The target is a YbjN domain-containing protein from Tessaracoccus, and the sequence used here may be one domain of it. The site spans the edge of a β-strand, the neighbouring helices and the loops beside them.

Target sequence: MASWDELKAFVHREWNATDLDDNNLQLVFELPSLRSQAVVVEHASNEEADWVKFKSAIGQLSEIDLWTAAEALSRKVVGGIIVEEGYVVVVSAMPLANVDRTDIIETMFRITSIADELENQFLGTDSI

Starting design, a 73-residue minibinder: GLQELHDSLKEAVEEAEEEDREFTIEEYADELIDYARENDKDILFVIRLKDGSVYFILVGKNIVSHREFSENQ

The predicted pose of the binder on its target:
């Protein structure tokens, strides 16, 4: 993929993505347990650089122990944690130039697996 | 439905593990994609194995991908 438009076309072809706005796609993966996992794919660019971010929220900051989440993530090869609008969000970002289909698929796997694992860890310790 | 697919996939993955062979998703790919298309849904299957590893299967309209994760992945 050489452009955001090409990346969007590929994602819409492979999955049931929703355009949130010009720069944000949302995917929602259903799980058999009646849970779902949302992933936002964001075009983050300026005049000198084009980036794409894959983001998946794992819970509200008021409900998530950031120290525990950071320790769990330190045992994984990829990903970062940010706080965005009161949510704890796992993120992976890459330059858009020369991103190919394999990169998108692999990142989708990594973001969903990390997010699910972290949510499962908190569900096991939370009485919600 | 989705739980029936999960149970079938779990049985197949567990059988392959017991026989010490690699699970191959190709036998299920068409069925999984058809389900995703018929329901307009993307799907994540999470299959937890006896040894603590986890098998992920990601299904979309034209793609089925799977990966096995151990504690160090």
């Amino acid at each position: 993929m050489a452009s955001w438009d090409e990346l969007k076309a590929f994602v819409h072809r492979e999955w049931n993505a929703t355009d949130l706005d010009d720069n944000n796609l949302q995917l929602v993966f259903e799980l058999p347990s009646l849970r779902s996992q949302a992933v936002v794919v964001e075009h983050a660019s300026n005049e000198e650089a084009d980036w794409v971010k894959f983001k998946s929220a794992i819970g509200q900051l008021s409900e998530i122990d950031l120290w525990t989440a950071a320790e769990a993530l330190s045992r994984k090869v990829v990903g970062g944690i940010i706080v965005e609008e009161g949510y704890v969000v796992v993120v992976s970002a890459m330059p858009l130039a020369n991103v190919d289909r394999t990169d998108i698929i692999e990142t989708m796997f990594r973001i969903t697996s990390i997010a699910d694992e972290l949510e499962n860890q908190f569900l096991g310790t939370d009485s919600i | 439905g989705l739980q029936e697919l999960h149970d079938s996939l779990k049985e197949a993955v567990e059988e392959a593990e017991e026989e010490d062979r690699e699970f191959t998703i190709e036998e299920y790919a068409d069925e999984l994609i058809d389900y995703a298309r018929e329901n307009d849904k993307d799907i994540l299957f999470v299959i937890r194995l006896k040894d603590g590893s986890v098998y992920f299967i990601l299904v979309g309209k034209n793609i089925v991908s799977h990966r096995e994760f151990s504690e160090n992945q």

At the start, the binder's first strand pairs with the target's backbone at Glu30. Its second and third strands lie against the target helix bearing Phe109, and the loop between them reaches the target's Arg13 to Asn16. All structures and binding changes described here are computational predictions, not experimental observations. Each step applies one or more swaps to the binder and compares the result with the current lead, the best design up to that point.

## Step 1: R67M

Arg67, on the binder's third strand, forms a salt bridge with the target's Glu106 and rests on Phe109. The swap to methionine is predicted to be harmless, and the starting design remains the lead. Met67 keeps the Phe109 contact without the salt bridge, suggesting that this charge pair contributes little on balance.

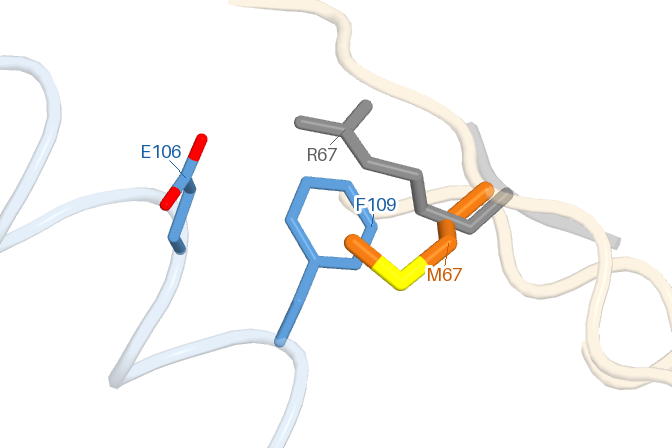
R67M near the target's Glu106 and Phe109, with the old side chain in gray, the new one in orange and target residues in blue. The close-ups each come from a single predicted structure, whose polar contacts are dashed; only those that persist from model to model count as bonds in the text.

## Step 2: D42V

Asp42, on the binder's first strand, lies against the target's Trp15, Asn16 and Phe29, hydrogen-bonds to Asn16 and pairs its backbone with Glu30. With valine here, the design scores far below the current lead and is dropped. No reliable binding geometry emerges. Valine cannot make side-chain hydrogen bonds, so a polar anchor at Asn16 is probably lost.

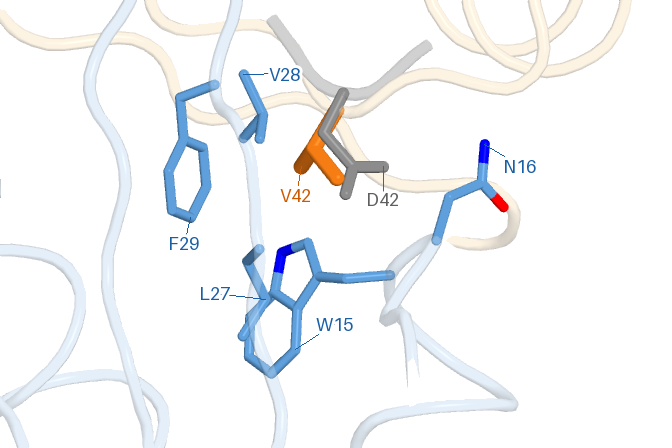
D42V with the target's Trp15, Asn16 and Phe29.

## Step 3: L2I

Leu2, in the binder's first helix, touches the target's Pro32. Isoleucine leaves the ranking essentially unchanged and is not adopted. Ile2 retains Pro32 and also reaches Glu30. The two side chains match in size and hydrophobicity, which likely makes them interchangeable here.

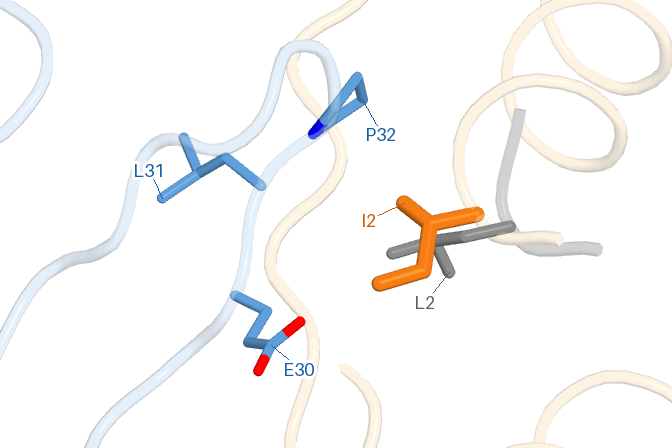
L2I beside the target's Glu30, Leu31 and Pro32.

## Step 4: E71F

Glu71, in the binder's C-terminal tail, only grazes the target's Lys76. The phenylalanine variant scores level with the current lead, which stays in place. Phe71 settles against the target's Glu117, but a charged surface residue is probably a poor partner for a hydrophobic ring.

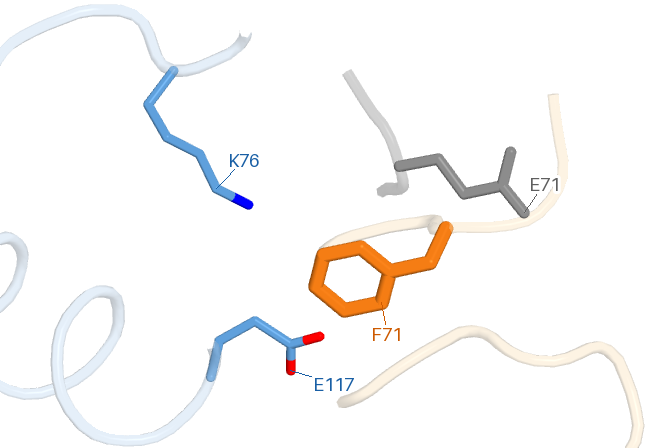
E71F with the target's Lys76 and Glu117.

## Step 5: G60D

Gly60, in the loop after the binder's second strand, makes glancing contact with the target's Glu14 and Trp15. Aspartate is predicted to be very harmful and is discarded. The variant cannot be placed on the target with confidence. The turn may need backbone angles that glycine adopts most easily, or the new carboxylate may be crowded and repelled near Glu14.

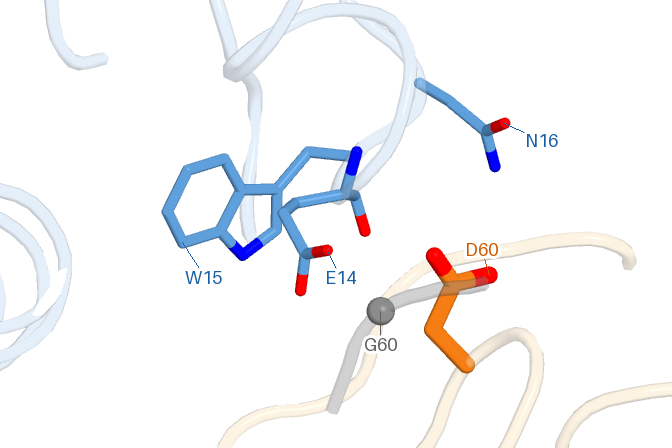
G60D next to the target's Glu14, Trp15 and Asn16.

## Step 6: R48I

Arg48, on the binder's first strand, makes a salt bridge with the target's Asp116. After the swap to isoleucine the design ranks much lower, so arginine stays. The modelled complex is too uncertain for contacts to be read. Losing the charge pair may matter, as may putting a branched hydrophobic group near a polar patch.

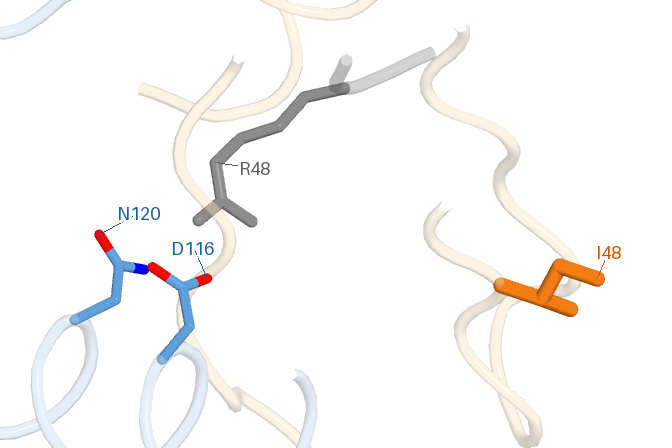
R48I overlaid on the lead's complex, with the target's Asp116 and Asn120.

## Step 7: D40H

Asp40, in the loop before the binder's first strand, brushes the target's Asn16. Histidine makes no appreciable difference to predicted binding, and the lead is unchanged. His40 is just as marginal a contact, which probably explains the tolerance. Elsewhere in this model, the binder's Arg67 lies close to the like-charged Arg110 of the target.

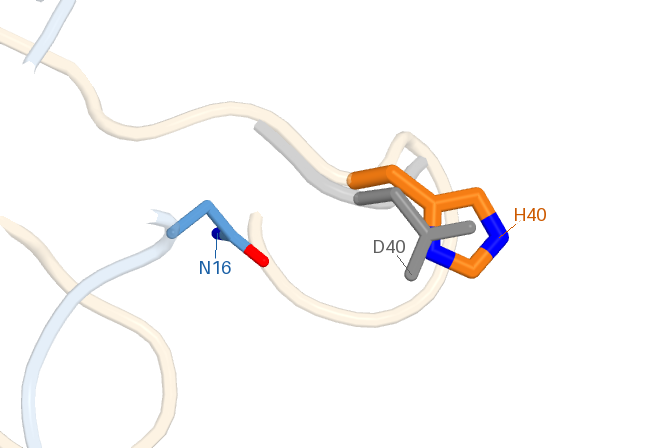
D40H near the target's Asn16.

## Step 8: H6Y/R67E

His6, in the binder's first helix, rests on the target's Pro32, while Arg67 pairs with Glu106 and touches Phe109. With tyrosine and glutamate in their places, the design is predicted to bind more tightly and becomes the current lead. Tyr6 stays on Pro32. Glu67 keeps Phe109 and forms a salt bridge with the target's Arg110.

Arginine at position 67 faces both an acidic and a basic neighbour, so reversing the charge may replace a repulsion with an attraction. Tyrosine may also cover the proline ring better. Because the swaps arrive together, neither can be given the credit.

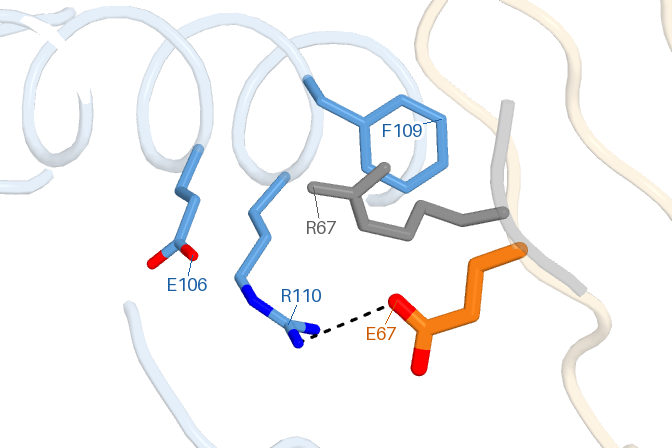
R67E with the target's Glu106, Phe109 and Arg110.

## Step 9: F45Y

Phe45, on the binder's first strand, lies against the target's Pro32. The tyrosine variant ranks far lower and is set aside. It has no well-defined position on the target. Only a hydroxyl has been added, so the ring may occupy a snug, nonpolar space, possibly partly within the binder's own core.

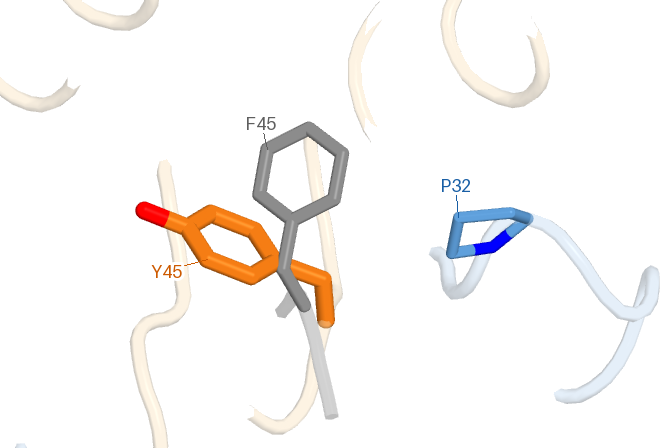
F45Y superimposed on the lead's complex, beside the target's Pro32.

## Step 10: D42Y/S65G

The binder's Asp42 hydrogen-bonds to the target's Asn16 and Glu30 and touches Trp15 and Phe29, while Ser65, on the third strand, contacts Phe109. Swapping them for tyrosine and glycine is predicted to be severely harmful, and neither swap is kept. Again no dependable complex is obtained. Given step 2, losing Asp42 could be enough, although glycine may also loosen the strand.

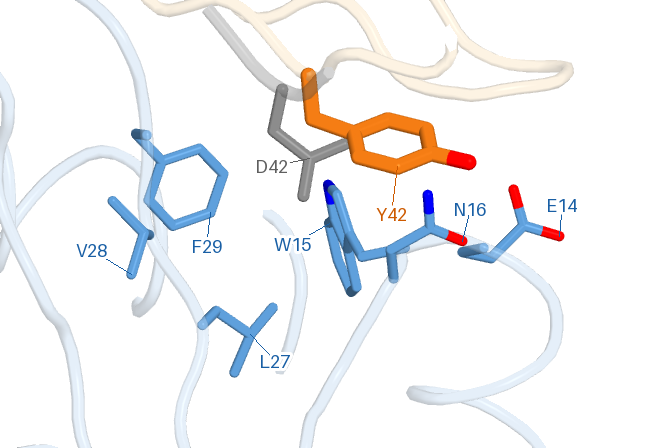
D42Y among the target's Glu14, Trp15, Asn16 and Phe29.

## Step 11: L44M

The binder's Leu44 pairs its backbone with the target's Glu30 and touches Leu31 and Asp116. Methionine scores about the same, so leucine is retained. Met44 preserves these contacts and extends to Gln37 and Thr112. Elsewhere, the binder's Asn62 gains contact with Glu14, while Leu2 leaves Glu30 and Lys61 loses its hydrogen bond to Trp15. The gains and losses may cancel, and the backbone pairing survives with either side chain.

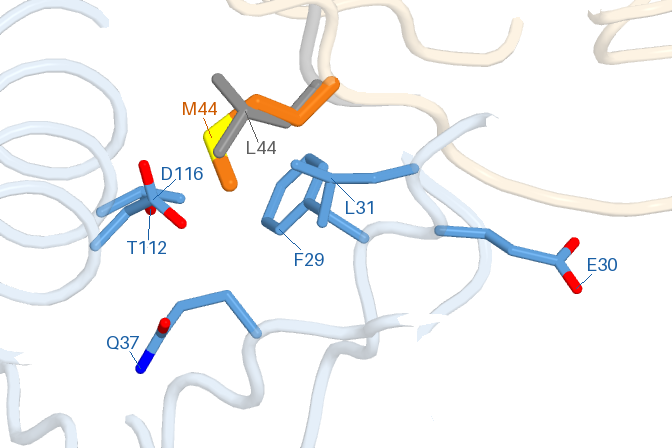
L44M with the target's Glu30, Leu31, Gln37, Thr112 and Asp116.

## Step 12: E67F

The binder's Glu67 rests on the target's Phe109 and pairs with Arg110. With phenylalanine, the modelled interface deteriorates sharply, and glutamate stays. Phe67 still touches Phe109, but the salt bridge is gone, as is the contact between the binder's Leu2 and the target's Glu30. This supports a useful role for the negative charge. Since uncharged methionine was tolerated in place of arginine, the ring's bulk may add to the penalty.

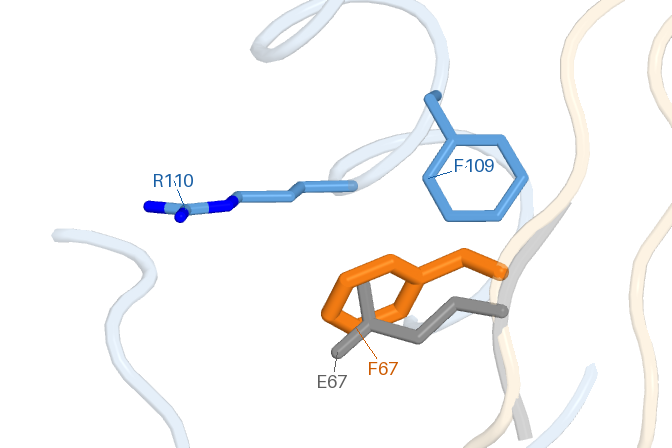
E67F against the target's Phe109 and Arg110.

## Step 13: L2Y

In the current lead, the binder's Leu2 touches the target's Glu30 and Pro32. The tyrosine variant is predicted to bind much more weakly and is not carried forward. Tyr2 touches only Pro32, and the binder's Tyr6 and Phe45 both lose hold of that proline. Unlike isoleucine, the large ring seems to displace its neighbours.

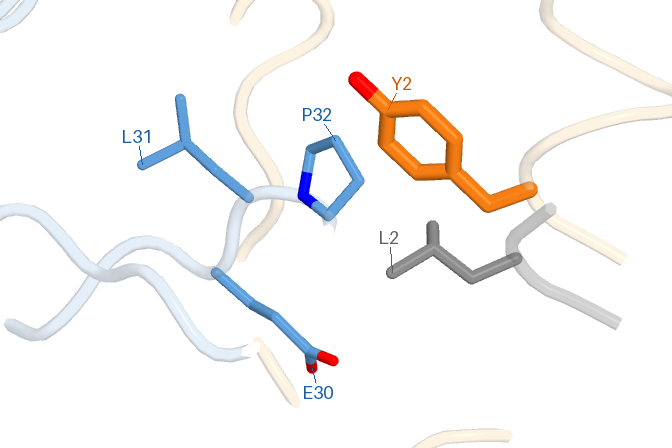
L2Y near the target's Glu30, Leu31 and Pro32.

## Step 14: V46P

Val46, on the binder's first strand, has only faint contact with the target's Leu31 and Asp116. Proline is predicted to be helpful, and this design takes over as the current lead. Pro46 sits against Leu31, and the binder's Leu44 now reaches Thr112. Proline often disrupts strands because it cannot donate a backbone hydrogen bond. Here, just beyond the segment paired with the target, its ring may instead fix a shape that fits more closely.

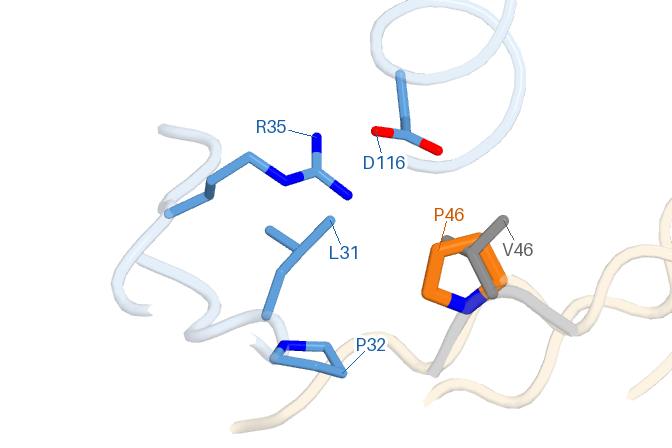
V46P with the target's Leu31, Pro32, Arg35 and Asp116.

## Step 15: E71P

Glu71, in the binder's tail, now just skims the target's Arg75. The proline variant scores above the current lead and replaces it. Pro71 has no persistent contact with the target, and the binder's Lys61 stops touching Asn16, so the contacts do not explain the gain. Phenylalanine also removed the charge here without benefit, which leaves stiffening of the tail as one possibility.

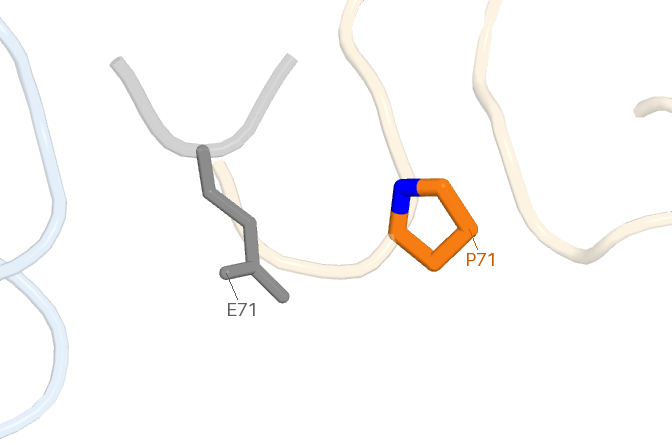
E71P, with the old binder laid onto the new complex and no target residue near enough to be drawn.

## Step 16: F69L

Phe69, on the binder's third strand, covers the target's Phe109 and Ser113. Leucine is predicted to be harmless but brings no gain, and phenylalanine remains. Leu69 only grazes Arg110 and Ser113. In the binder's loop, Lys61 regains Asn16 and Ile63 touches Trp15, while Asn62 and Ile63 let go of Glu14. The ring at position 69 appears dispensable, perhaps because other residues already cover Phe109.

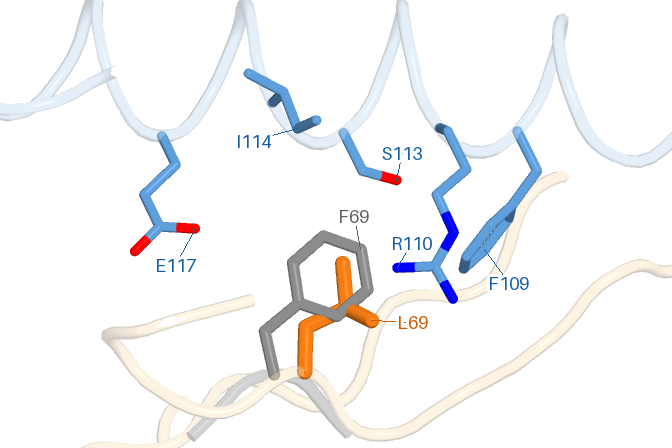
F69L facing the target's Phe109, Arg110, Ser113 and Glu117.

## Step 17: H66F

His66, on the binder's third strand, has slight contact with the target's Phe109. The phenylalanine variant ranks lower and is not kept. Phe66 finds no lasting partner on the target. The binder's Arg48 regains its salt bridge with Asp116 and touches Asn120, and Lys61 touches Asn16, but Leu44 loses Asp116 and Asn62 loses its hydrogen bond and contact with Glu14. The effect is probably indirect, through a small shift in how the sheet sits.

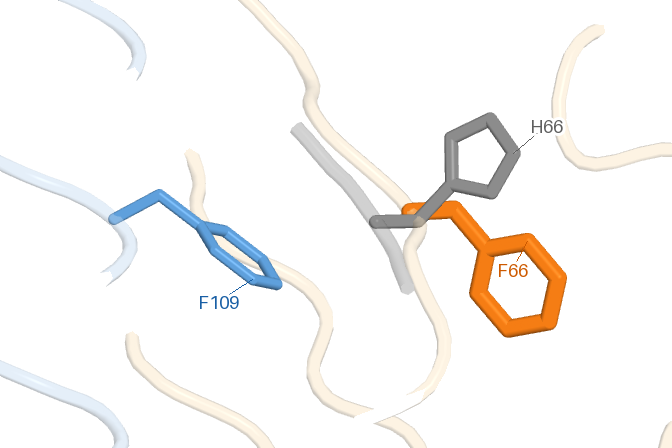
H66F near the target's Phe109.

## The final design

The best design overall is the one from step 15, carrying H6Y/V46P/R67E/E71P. It ranks far above the starting design, and its interface is predicted with confidence.

Final sequence: GLQELYDSLKEAVEEAEEEDREFTIEEYADELIDYARENDKDILFPIRLKDGSVYFILVGKNIVSHEEFSPNQ

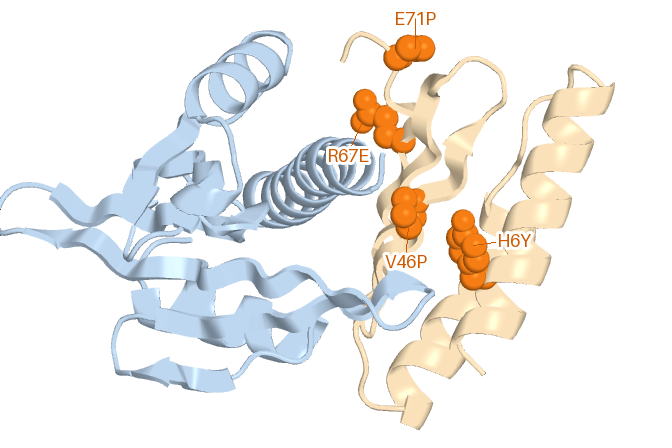
The whole final complex, with the target in pale blue, the binder in pale orange and the side chains that differ from the start as orange spheres.

## What the target wants from a binder

The predictions favor a strand that pairs with the target's Glu30 backbone through binder positions 42 and 44. Position 42 is best left as aspartate, which hydrogen-bonds to Asn16. Position 44 accepts leucine or methionine against Leu31, and proline at 46 is preferred to valine. Around the target's Glu30 and Pro32, the favored arrangement is leucine or isoleucine at binder position 2 and phenylalanine at 45, with Tyr6 also on the proline.

The target's helical face calls for hydrophobic cover with a matching charge at its edge. The binder's Phe56 and Leu58, neither of which was varied, lie over Phe109, and Glu67 pairs with the target's Arg110. The binder's Lys61 and Asn62, also untested, hydrogen-bond to the target's backbone from His12 to Trp15, with Gly60 just before them. Arginine is favored over isoleucine at binder position 48, although its salt bridge is absent from the final model. Proline is favored at 71 without a clear contact to explain it, while positions 40 and 69 show some tolerance.

The predictions disfavor replacing the binder's Asp42 with a hydrophobic residue, putting aspartate at 60, or introducing tyrosine at 2 or 45 or phenylalanine at 66 or 67. Even beside the target's exposed Phe109, an added aromatic ring does not by itself improve modelled binding.